The surface this antibody Fv covers is a largely helical stretch near the C-terminus of SarZ, an HTH-type transcriptional regulator from the Terrabacteria group. It offers a cluster of charged side chains beside a patch of aromatic ones. Every structure and binding effect described here comes from a model, and none has been measured.

Target sequence: MVEEALKLEHQLCFPLYAAARKVTGLYTPFLKPLRLTYTQYLVFLVLWERDGLSVSEIGKKLKLDNGTLTPLLKKMEELGHLVRRRSREDERSVIVSLTEQGRELKEKVREIPAKVGNCVQLSEKEAGQLYHLLYQILET

Starting binder: VH: QVQLVQSGAEVKKPGASVKVSCKASGYNFKLSATHWVRQAPGQGLEWMGYIWPLIDLTKYNEKFKGKATMTSDTSASTAYMELSSLRSDDTAVYYCAREDYIKGGLDYWGQGTTVTVSS VL: DIVMTQSPSTLSASVGDRVTITCKASQSVKKYLAWYQQKPGKAPKLLISDASTLQSGVPSRFSGSGSGTEFTLTISSLQPDDFATYFCQQDDNSPYTFGQGTKLEIK

Computed backbone of the complex, before any changes:
């Protein structure tokens, strides 16, 4: 007999995990033709807003540590999307900049956020409630 | 305790502008939208819009686009609403209110700011 | 825009009466409807959110019900302090429109 605390449906972490995978999976039909993973797409979102960031700065924005982020950025460099260079001002810092190829992809993804949003069946009110709760969790 | 304190009453001539402030205390200002609601003399409540600093989002009722500009200063926990090109029919009490994302609704209101526009 | 229509516009009742105020939305707002009380010269006070959730400090004689397009606010036993104007508001989608108000007068 399973204790109440050990039942799957009583684990808050499970619906959070499952919903995150479901929503991020909605990107696959749109990103696959561009040969992008979801996490590569997130890196692009950061750099399209402000290019020439350190690895540490990208990690803070994406809530990823350097151990996770470094292999991701190396793969993106191999694909020609960005370059990584040591900072002349601080040799401990690695600066990440988009290539022209990487900058050009912005136009190809312009409609993706709206298309994914249309697949999520939440009203403005419900989305606001979810945002509030998720960031409350993330800020602790 | 949650509190919203608005700036004092204003008397303006047509064509002027006014900026109403709404200082929040007792909660995390960034995490909640601050709404603006107007009430003309003897009339009901009209929703004007909100500002939500968490996601840098401002929404306006179409009726007030071009008339109202909503901004905030998160470091001062203060929301602002500026009304431009004032006309006599902008005479009203203007309220700010906090959105409660847990229970829903606008659960705390400022005391209101009376703006009078006289020709 | 979602139009919120309250009825009646004015209601006269005696202390102790059961009072019902209705609010009709021009399209479904699910459960996302709030009720406010406003006394002369004062800011509105939230009574009920999400159609039926009673706010802290609001007397239990107040209750709300409904979903979709039709909602009611009920005062089970009217008290002298309940003289006020009552507004509904939908907060499902912007613009978050209010009803026109119901003035409750104590006989």
């Amino acid at each position: 007999m399973v204790e109440e605390a050990l039942k799957l449906e009583h684990q808050l972490c499970f619906p959070l995990y499952a919903a995150a995978r479901k929503v991020t999976g909605l990107y696959t039909p749109f990103l696959k033709p561009l040969r992008l993973t979801y996490t590569q797409y997130l890196v692009f979102l950061v750099l399209w807003e402000r290019d020439g960031l350190s690895v540490s700065e990208i990690g803070k924005k994406l809530k990823l540590d350097n151990g996770t982020l470094t292999p991701l950025l190396k793969k993106m460099e191999e694909l020609g999307h960005l370059v990584r260079r040591r900072s002349r001002e601080d040799e401990r810092s690695v600066i990440v900049s988009l290539t022209e190829q990487g900058r050009e992809l912005k136009e190809k993804v312009r409609e993706i956020p709206a298309k994914v949003g249309n697949c999520v069946q939440l009203s403005e009110k419900e989305a606001g409630q979810l945002y509030h709760l998720l960031y409350q969790i993330l800020e602790t | 305790q949650v509190q919203l304190v608005q700036s004092g009453a204003e008397v303006k001539k047509p064509g002027a502008s006014v900026k109403v402030s709404c200082k929040a205390s007792g909660y995390n200002f960034k995490l909640s939208a601050t709404h603006w609601v107007r009430q003309a003399p003897g009339q009901g409540l009209e929703w004007m819009g909100y500002i939500w600093p968490l996601i840098d989002l401002t929404k306006y009722n179409e009726k007030f686009k071009g008339k109202a500009t909503m901004t905030s200063d998160t470091s001062a926990s203060t929301a602002y609403m500026e009304l431009s090109s004032l006309r006599s029919d902008d005479t009203a009490v203007y309220y700010c209110a906090r959105e409660d994302y847990i229970k829903g609704g606008l659960d705390y209101w400022g005391q209101g700011t009376t703006v009078t526009v006289s020709s | 825009d979602i139009v919120m229509t309250q009825s009646p516009s004015t209601l006269s009742a005696s202390v102790g009466d059961r009072v019902t105020i209705t609010c009709k939305a021009s399209q479904s707002v699910k459960k996302y409807l709030a009720w406010y009380q406003q006394k002369p010269g004062k800011a509105p006070k939230l009574l009920i959110s999400d159609a039926s959730t009673l706010q802290s400090g609001v007397p239990s004689r107040f209750s709300g019900s409904g979903s979709g397009t039709e909602f009611t606010l009920t005062i089970s036993s009217l008290q002298p302090d309940d003289f006020a104007t009552y507004f509904c508001q939908q907060d499902d989608n912007s613009p978050y429109t209010f009803g026109q108000g119901t003035k409750l007068e104590i006989k």

H: and L: mark the binder's heavy and light chains, and residues without a prefix belong to the target. Numbering is sequential along each chain. Each mutant is made from, and compared with, the template, meaning the best design so far.

Q: In CDR-H1, H:Leu31 hydrogen-bonds to His132 through its backbone. What does H:p.Leu31Ile do?

A: Predicted affinity is lower, and the starting design remains the template. No reliable pose emerges, and the old contact does not explain the result, since isoleucine has the same backbone.

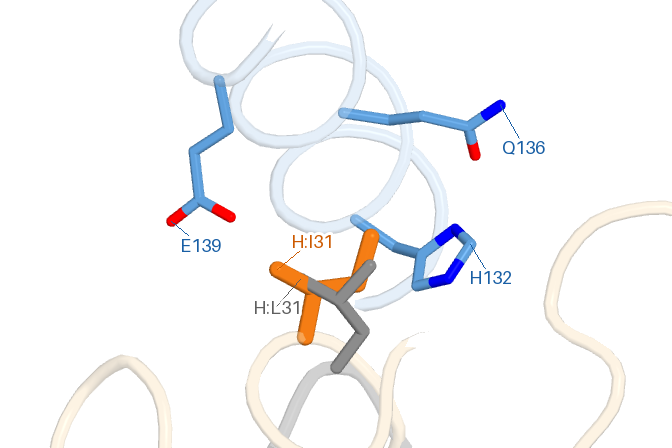
H:p.Leu31Ile beside His132, Gln136 and Glu139, with the old side chain gray, the new one orange and target residues blue. Each close-up shows one of several predicted models, with close polar atoms joined by dashes; a bond that most other predictions lack is treated as absent in the text.

Q: H:Trp52 in CDR-H2 rests against Gly128, Tyr131 and His132, while H:Lys59 and L:Lys30 form salt bridges with Glu124 and Glu126, respectively. How does H:p.Trp52Leu/H:p.Lys59Asn/L:p.Lys30Thr fare?

A: The predicted effect is negative, so the template stays. The mutant cannot be placed with confidence; losing the ring, the charges or both may be responsible.

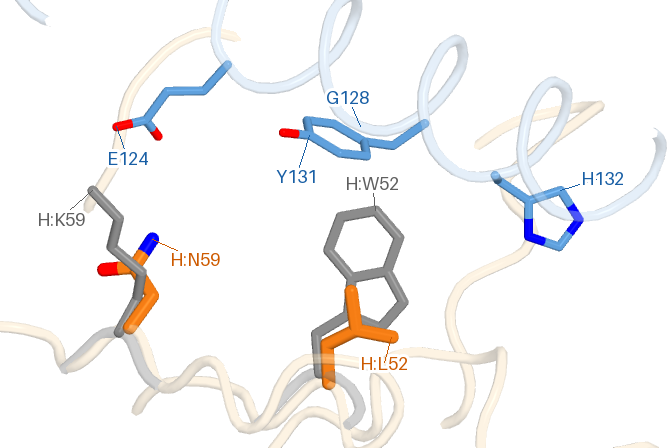
H:p.Trp52Leu/H:p.Lys59Asn laid onto the template's pose, near Glu124, Gly128, Tyr131 and His132.

Q: H:Tyr101 in CDR-H3 lies against Gly128, Gln129 and His132. In CDR-L3, L:Asp92 hydrogen-bonds to Ser123 and the Lys125 backbone, and L:Tyr96 to Glu124. What follows from H:p.Tyr101Phe/L:p.Asp92Asn/L:p.Tyr96Phe?

A: Predicted affinity is much higher, and this becomes the template. H:Phe101 touches Gly128 and His132, its backbone bonding to Gln129. L:Asn92 keeps the old bonds and adds a backbone bond with Glu124, which L:Phe96 only grazes. Nearby, L:Asn93 bonds to the Glu124 backbone, H:Ile55 reaches Tyr135 and H:Ile102 reaches His132. The binder may sit more closely, though no single replacement can take the credit.

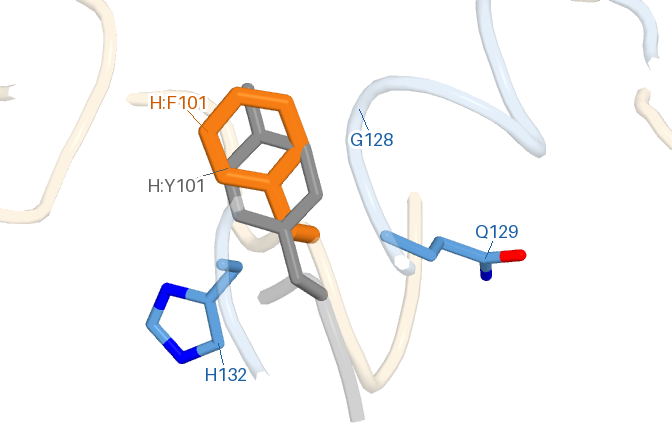
H:p.Tyr101Phe with Gly128, Gln129 and His132.

Q: H:Leu54 touches Tyr135, while H:Lys59 and L:Ser94 hold Glu124 by salt bridge and hydrogen bonding. What about H:p.Leu54Phe/H:p.Lys59Leu/L:p.Ser94Leu?

A: It is predicted to be severely damaging and is set aside. Its pose is uncertain, but leucines would plausibly deprive Glu124 of polar partners.

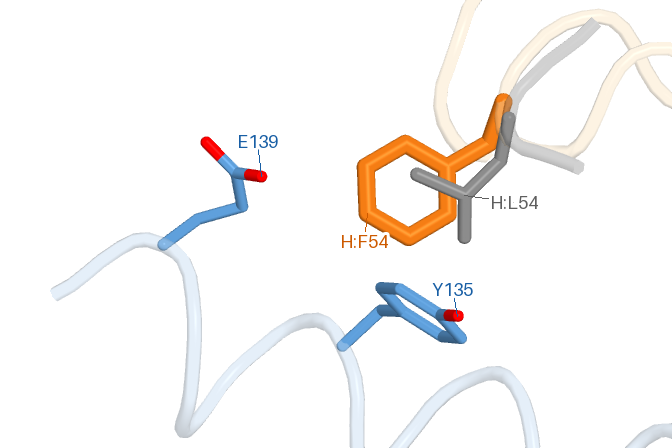
H:p.Leu54Phe with Tyr135 and Glu139.

Q: H:Ile55 contacts Tyr131 and Tyr135, H:Glu99 pairs with Lys125, and L:Ser94 bonds to Glu124. Where does H:p.Ile55Lys/H:p.Glu99Leu/L:p.Ser94His lead?

A: To much lower predicted affinity, leaving the template in place. With no dependable structure, we can only suspect that a charge suits the aromatic patch poorly, or that lost polar contacts matter.

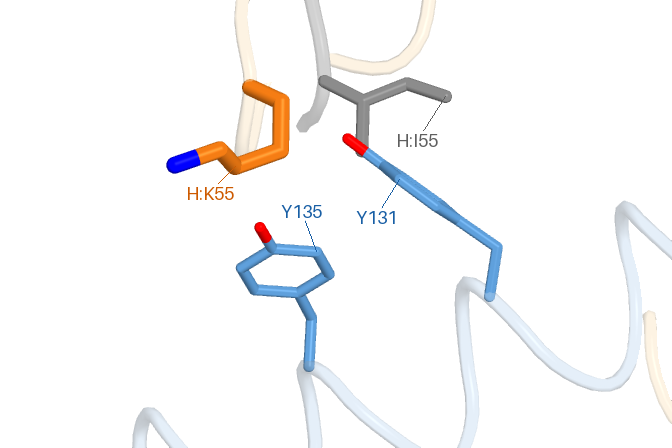
H:p.Ile55Lys with Tyr131 and Tyr135.

Q: H:Trp52 covers Gly128, Tyr131 and His132, H:Ile102 meets His132 and Leu133, and L:Asn92 bonds along Ser123 to Lys125. What comes of H:p.Trp52Val/H:p.Ile102Ala/L:p.Asn92Ser?

A: The mutant is computed to be strongly unfavorable and is dropped. It finds no convincing placement, perhaps because the smaller side chains cover too little of the helix.

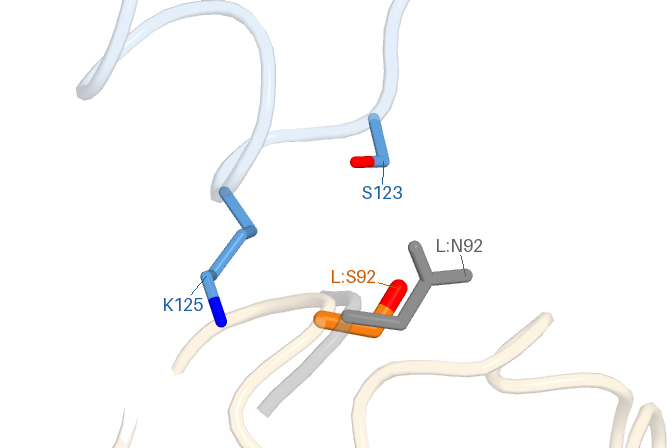
L:p.Asn92Ser with Ser123 and Lys125.

Q: L:Asp91 lies against Lys125 and forms a salt bridge with it. What is the effect of L:p.Asp91Trp?

A: The predicted effect is strongly negative, and aspartate stays. The new contacts are unresolved, but tryptophan removes a complementary charge and may crowd the lysine.

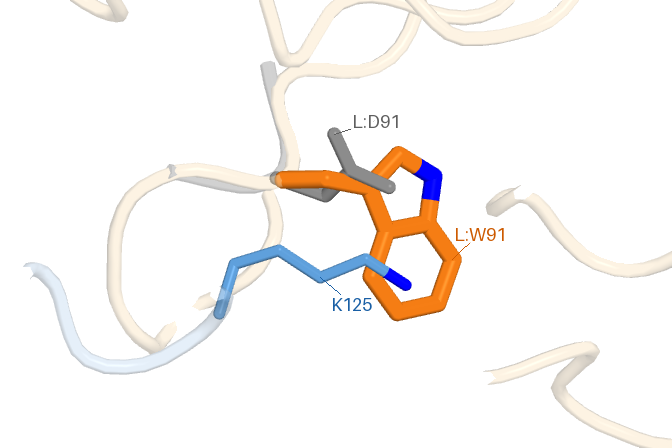
L:p.Asp91Trp with Lys125.

Q: In the template, H:Lys30 pairs with Glu139, H:Leu31 only brushes His132 and Glu139, and H:Phe101 contacts Gly128, Gln129 and His132. How does H:p.Lys30Arg/H:p.Leu31Tyr/H:p.Phe101Tyr compare?

A: It is predicted to be advantageous and becomes the template. H:Arg30 keeps the salt bridge, and H:Tyr101 lies on Gly128 and Gln129 with its backbone bond intact. H:Tyr31 settles against His132 and Gln136, hydrogen-bonding to Glu139 and the Tyr135 backbone. That ring and hydroxyl offer a plausible explanation, although their effect is not isolated.

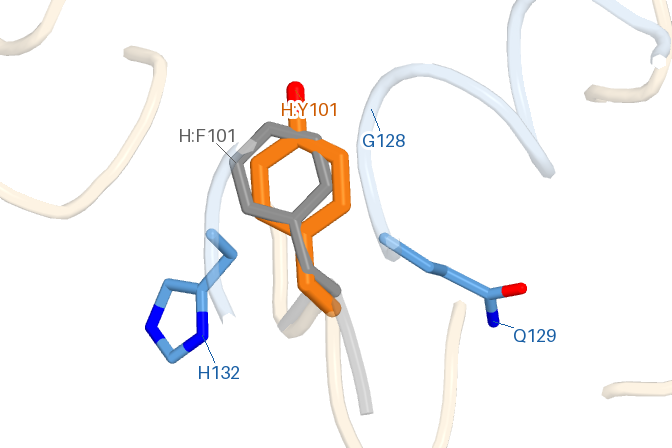
H:p.Phe101Tyr with Gly128, Gln129 and His132.

Q: H:Asn28 has no lasting contact, H:Arg30 pairs with Glu139, and H:Tyr31 spans the helix from His132 to Glu139. What happens with H:p.Asn28Lys/H:p.Arg30Lys/H:p.Tyr31Leu?

A: Predicted affinity is lower, so the template holds. Neither lysine engages the target steadily, and H:Leu31 offers just a backbone bond to His132. This suggests that the arginine and tyrosine together help anchor CDR-H1.

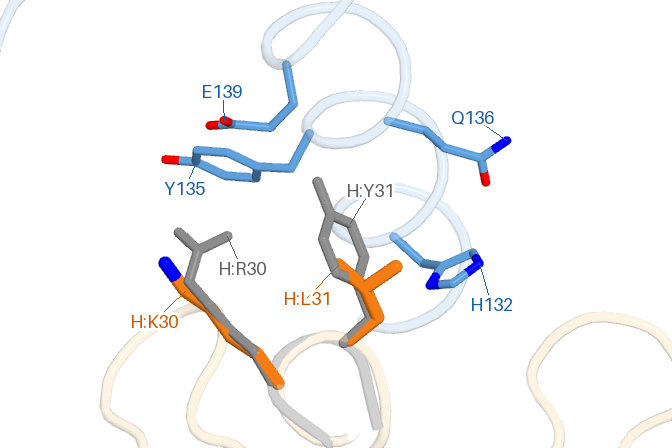
H:p.Tyr31Leu/H:p.Arg30Lys with His132, Tyr135, Gln136 and Glu139.

Q: H:Arg30 meets Glu139, H:Trp52 meets Gly128, Tyr131 and His132, and H:Leu54 meets Tyr135. What would you expect of H:p.Arg30Asn/H:p.Trp52Asn/H:p.Leu54Ile?

A: It is computed to be highly unfavorable and is not kept. H:Ile54 touches His132 and Tyr135, but both asparagines lack stable contacts. H:Tyr31 loses its His132 packing and Tyr135 bond, and H:Glu99 its salt bridge, so the loosening appears to spread.

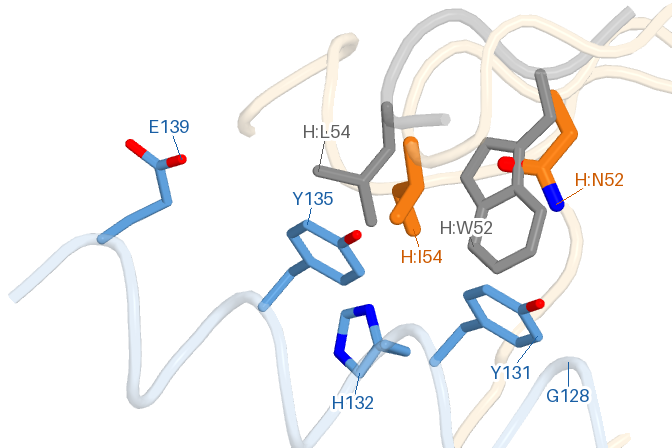
H:p.Leu54Ile/H:p.Trp52Asn with Gly128, Tyr131, His132, Tyr135 and Glu139.

Q: H:Trp52 covers that same patch, while H:Gly105 skims Lys125 and L:Phe96 skims Glu124. What does H:p.Trp52Ala/H:p.Gly105Ala/L:p.Phe96Tyr give?

A: Far lower predicted affinity, with no change of template. The model settles on no clear arrangement. Removing the large indole ring is one possible cause among the three replacements.

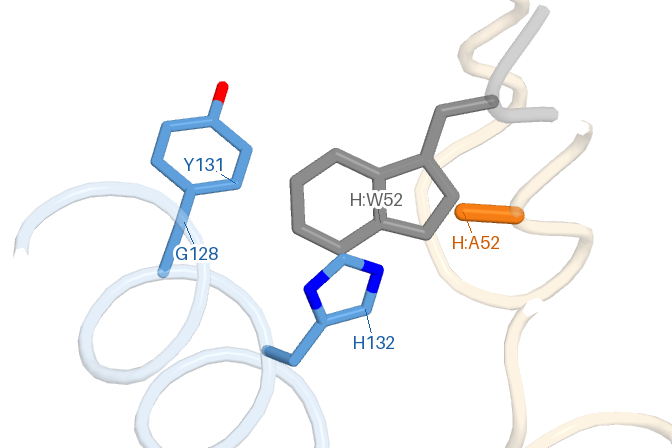
H:p.Trp52Ala with Gly128, Tyr131 and His132.

Q: H:Tyr31 and H:Trp52 together line the helix from Gly128 to Glu139, and H:Glu99 pairs with Lys125. How about H:p.Tyr31Leu/H:p.Trp52Ala/H:p.Glu99Ala?

A: This is predicted to be very damaging, and the template stands. H:Leu31 makes only a backbone bond to His132, and neither alanine holds a contact. L:Asp50 picks up a salt bridge with Lys125, apparently too little to offset the lost aromatic packing.

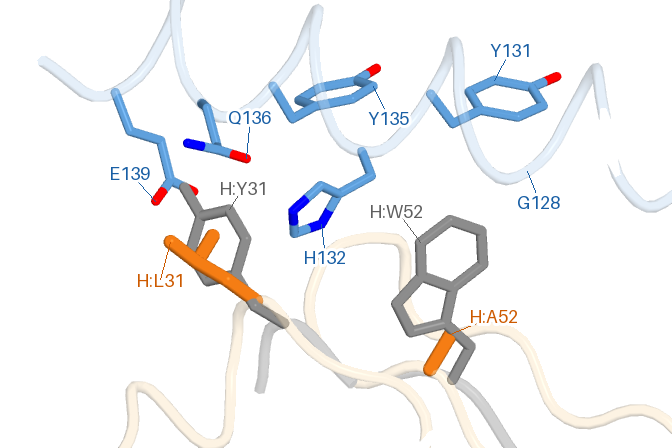
H:p.Tyr31Leu/H:p.Trp52Ala with Gly128, Tyr131, His132, Tyr135, Gln136 and Glu139.

Q: H:Gly105 grazes Lys125, L:Tyr32 lies against Lys125 and Glu126 and bonds to the latter, and L:Ser94 bonds to Glu124. What results from H:p.Gly105Ala/L:p.Tyr32Pro/L:p.Ser94Thr?

A: The predicted effect is sharply negative, and the mutant is discarded. No trustworthy pose is available, but proline lacks tyrosine's aromatic face and hydroxyl, and could distort CDR-L1.

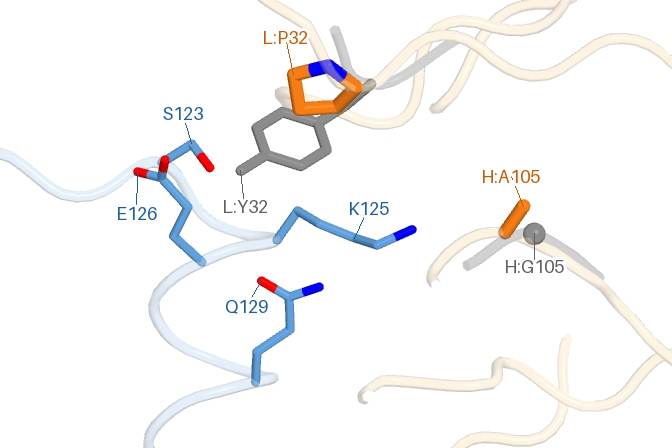
L:p.Tyr32Pro/H:p.Gly105Ala with Ser123, Lys125, Glu126 and Gln129.

Q: H:Glu99 in CDR-H3 forms a salt bridge with Lys125. What does H:p.Glu99Tyr do?

A: It is computed to be favorable and is carried forward. H:Tyr99 hydrogen-bonds to Lys125, which also gains packing from H:Tyr101 and a salt bridge with L:Asp50. H:Tyr31 now leans on Tyr135, while H:Trp52 leaves His132. The glutamate is probably dispensable because light-chain aspartates can balance the lysine's charge.

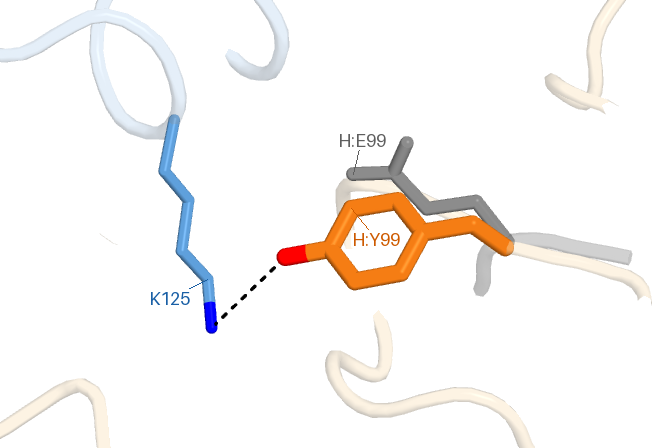
H:p.Glu99Tyr with Lys125.

Q: L:Asn92 hydrogen-bonds to Ser123 and, backbone to backbone, with Glu124 and Lys125. How does L:p.Asn92Asp fare?

A: It is predicted to be tolerated, with essentially no change, and the template keeps asparagine. Aspartate preserves those bonds and adds a backbone bond to Ser123. Charge may matter little where contacts run mostly through the backbone.

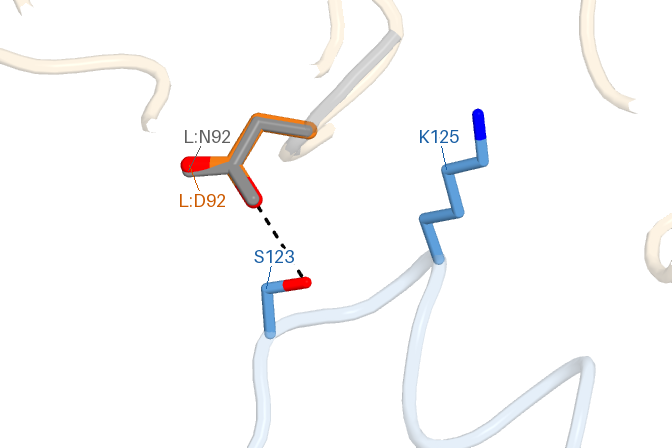
L:p.Asn92Asp with Ser123 and Lys125.

Q: H:Arg30 pairs with Glu139, H:Trp52 rests on Gly128 and Tyr131, and L:Asn92 bonds along Ser123 to Lys125. What follows from H:p.Arg30Lys/H:p.Trp52Ala/L:p.Asn92His?

A: Predicted affinity is much lower, and the template is retained. H:Lys30 keeps the salt bridge, while L:His92 keeps the backbone bonds but merely touches Ser123. H:Ala52 has no persistent contact, H:Tyr31 lets go of Tyr135, and H:Tyr101 trades Lys125 for His132. The missing indole is again a likely contributor.

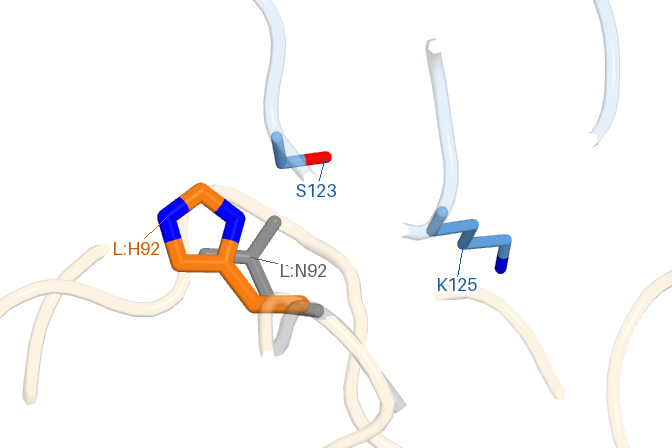
L:p.Asn92His with Ser123 and Lys125.

The best design overall carries H:p.Lys30Arg/H:p.Leu31Tyr/H:p.Glu99Tyr/L:p.Asp92Asn/L:p.Tyr96Phe. Its predicted affinity is much higher than the starting binder's, and its interface is modelled with confidence.

Its sequence: VH: QVQLVQSGAEVKKPGASVKVSCKASGYNFRYSATHWVRQAPGQGLEWMGYIWPLIDLTKYNEKFKGKATMTSDTSASTAYMELSSLRSDDTAVYYCARYDYIKGGLDYWGQGTTVTVSS VL: DIVMTQSPSTLSASVGDRVTITCKASQSVKKYLAWYQQKPGKAPKLLISDASTLQSGVPSRFSGSGSGTEFTLTISSLQPDDFATYFCQQDNNSPFTFGQGTKLEIK

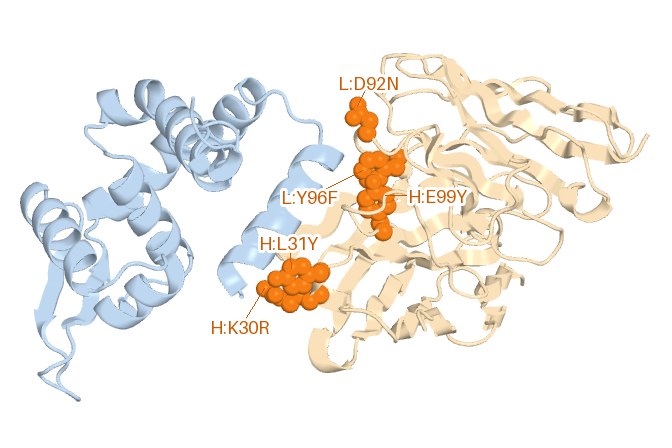
The whole final complex, target pale blue and binder pale orange, with side chains that differ from the start as orange spheres.

What, then, does this target want? Along the helix from Gly128 to Glu139, the predictions favor aromatic packing from H:Tyr31, H:Trp52 and H:Tyr101, supported by nonpolar H:Leu54, H:Ile55 and H:Ile102. They favor positive partners for the glutamates: H:Arg30 for Glu139, H:Lys59 for Glu124 and L:Lys30 for Glu126, with hydroxyls from L:Ser94 and L:Tyr32 serving the last two. Lys125 is best served by acidic L:Asp91 and L:Asp50 together with neutral H:Tyr99, while either L:Asn92 or L:Asp92 suits Ser123.

The predictions argue against a bulky ring in place of L:Asp91 and against isoleucine in place of the residue at H:31. They also discourage shrinking H:Trp52 or stripping Glu124 of polar partners, although those warnings rest on mutants with several replacements at once.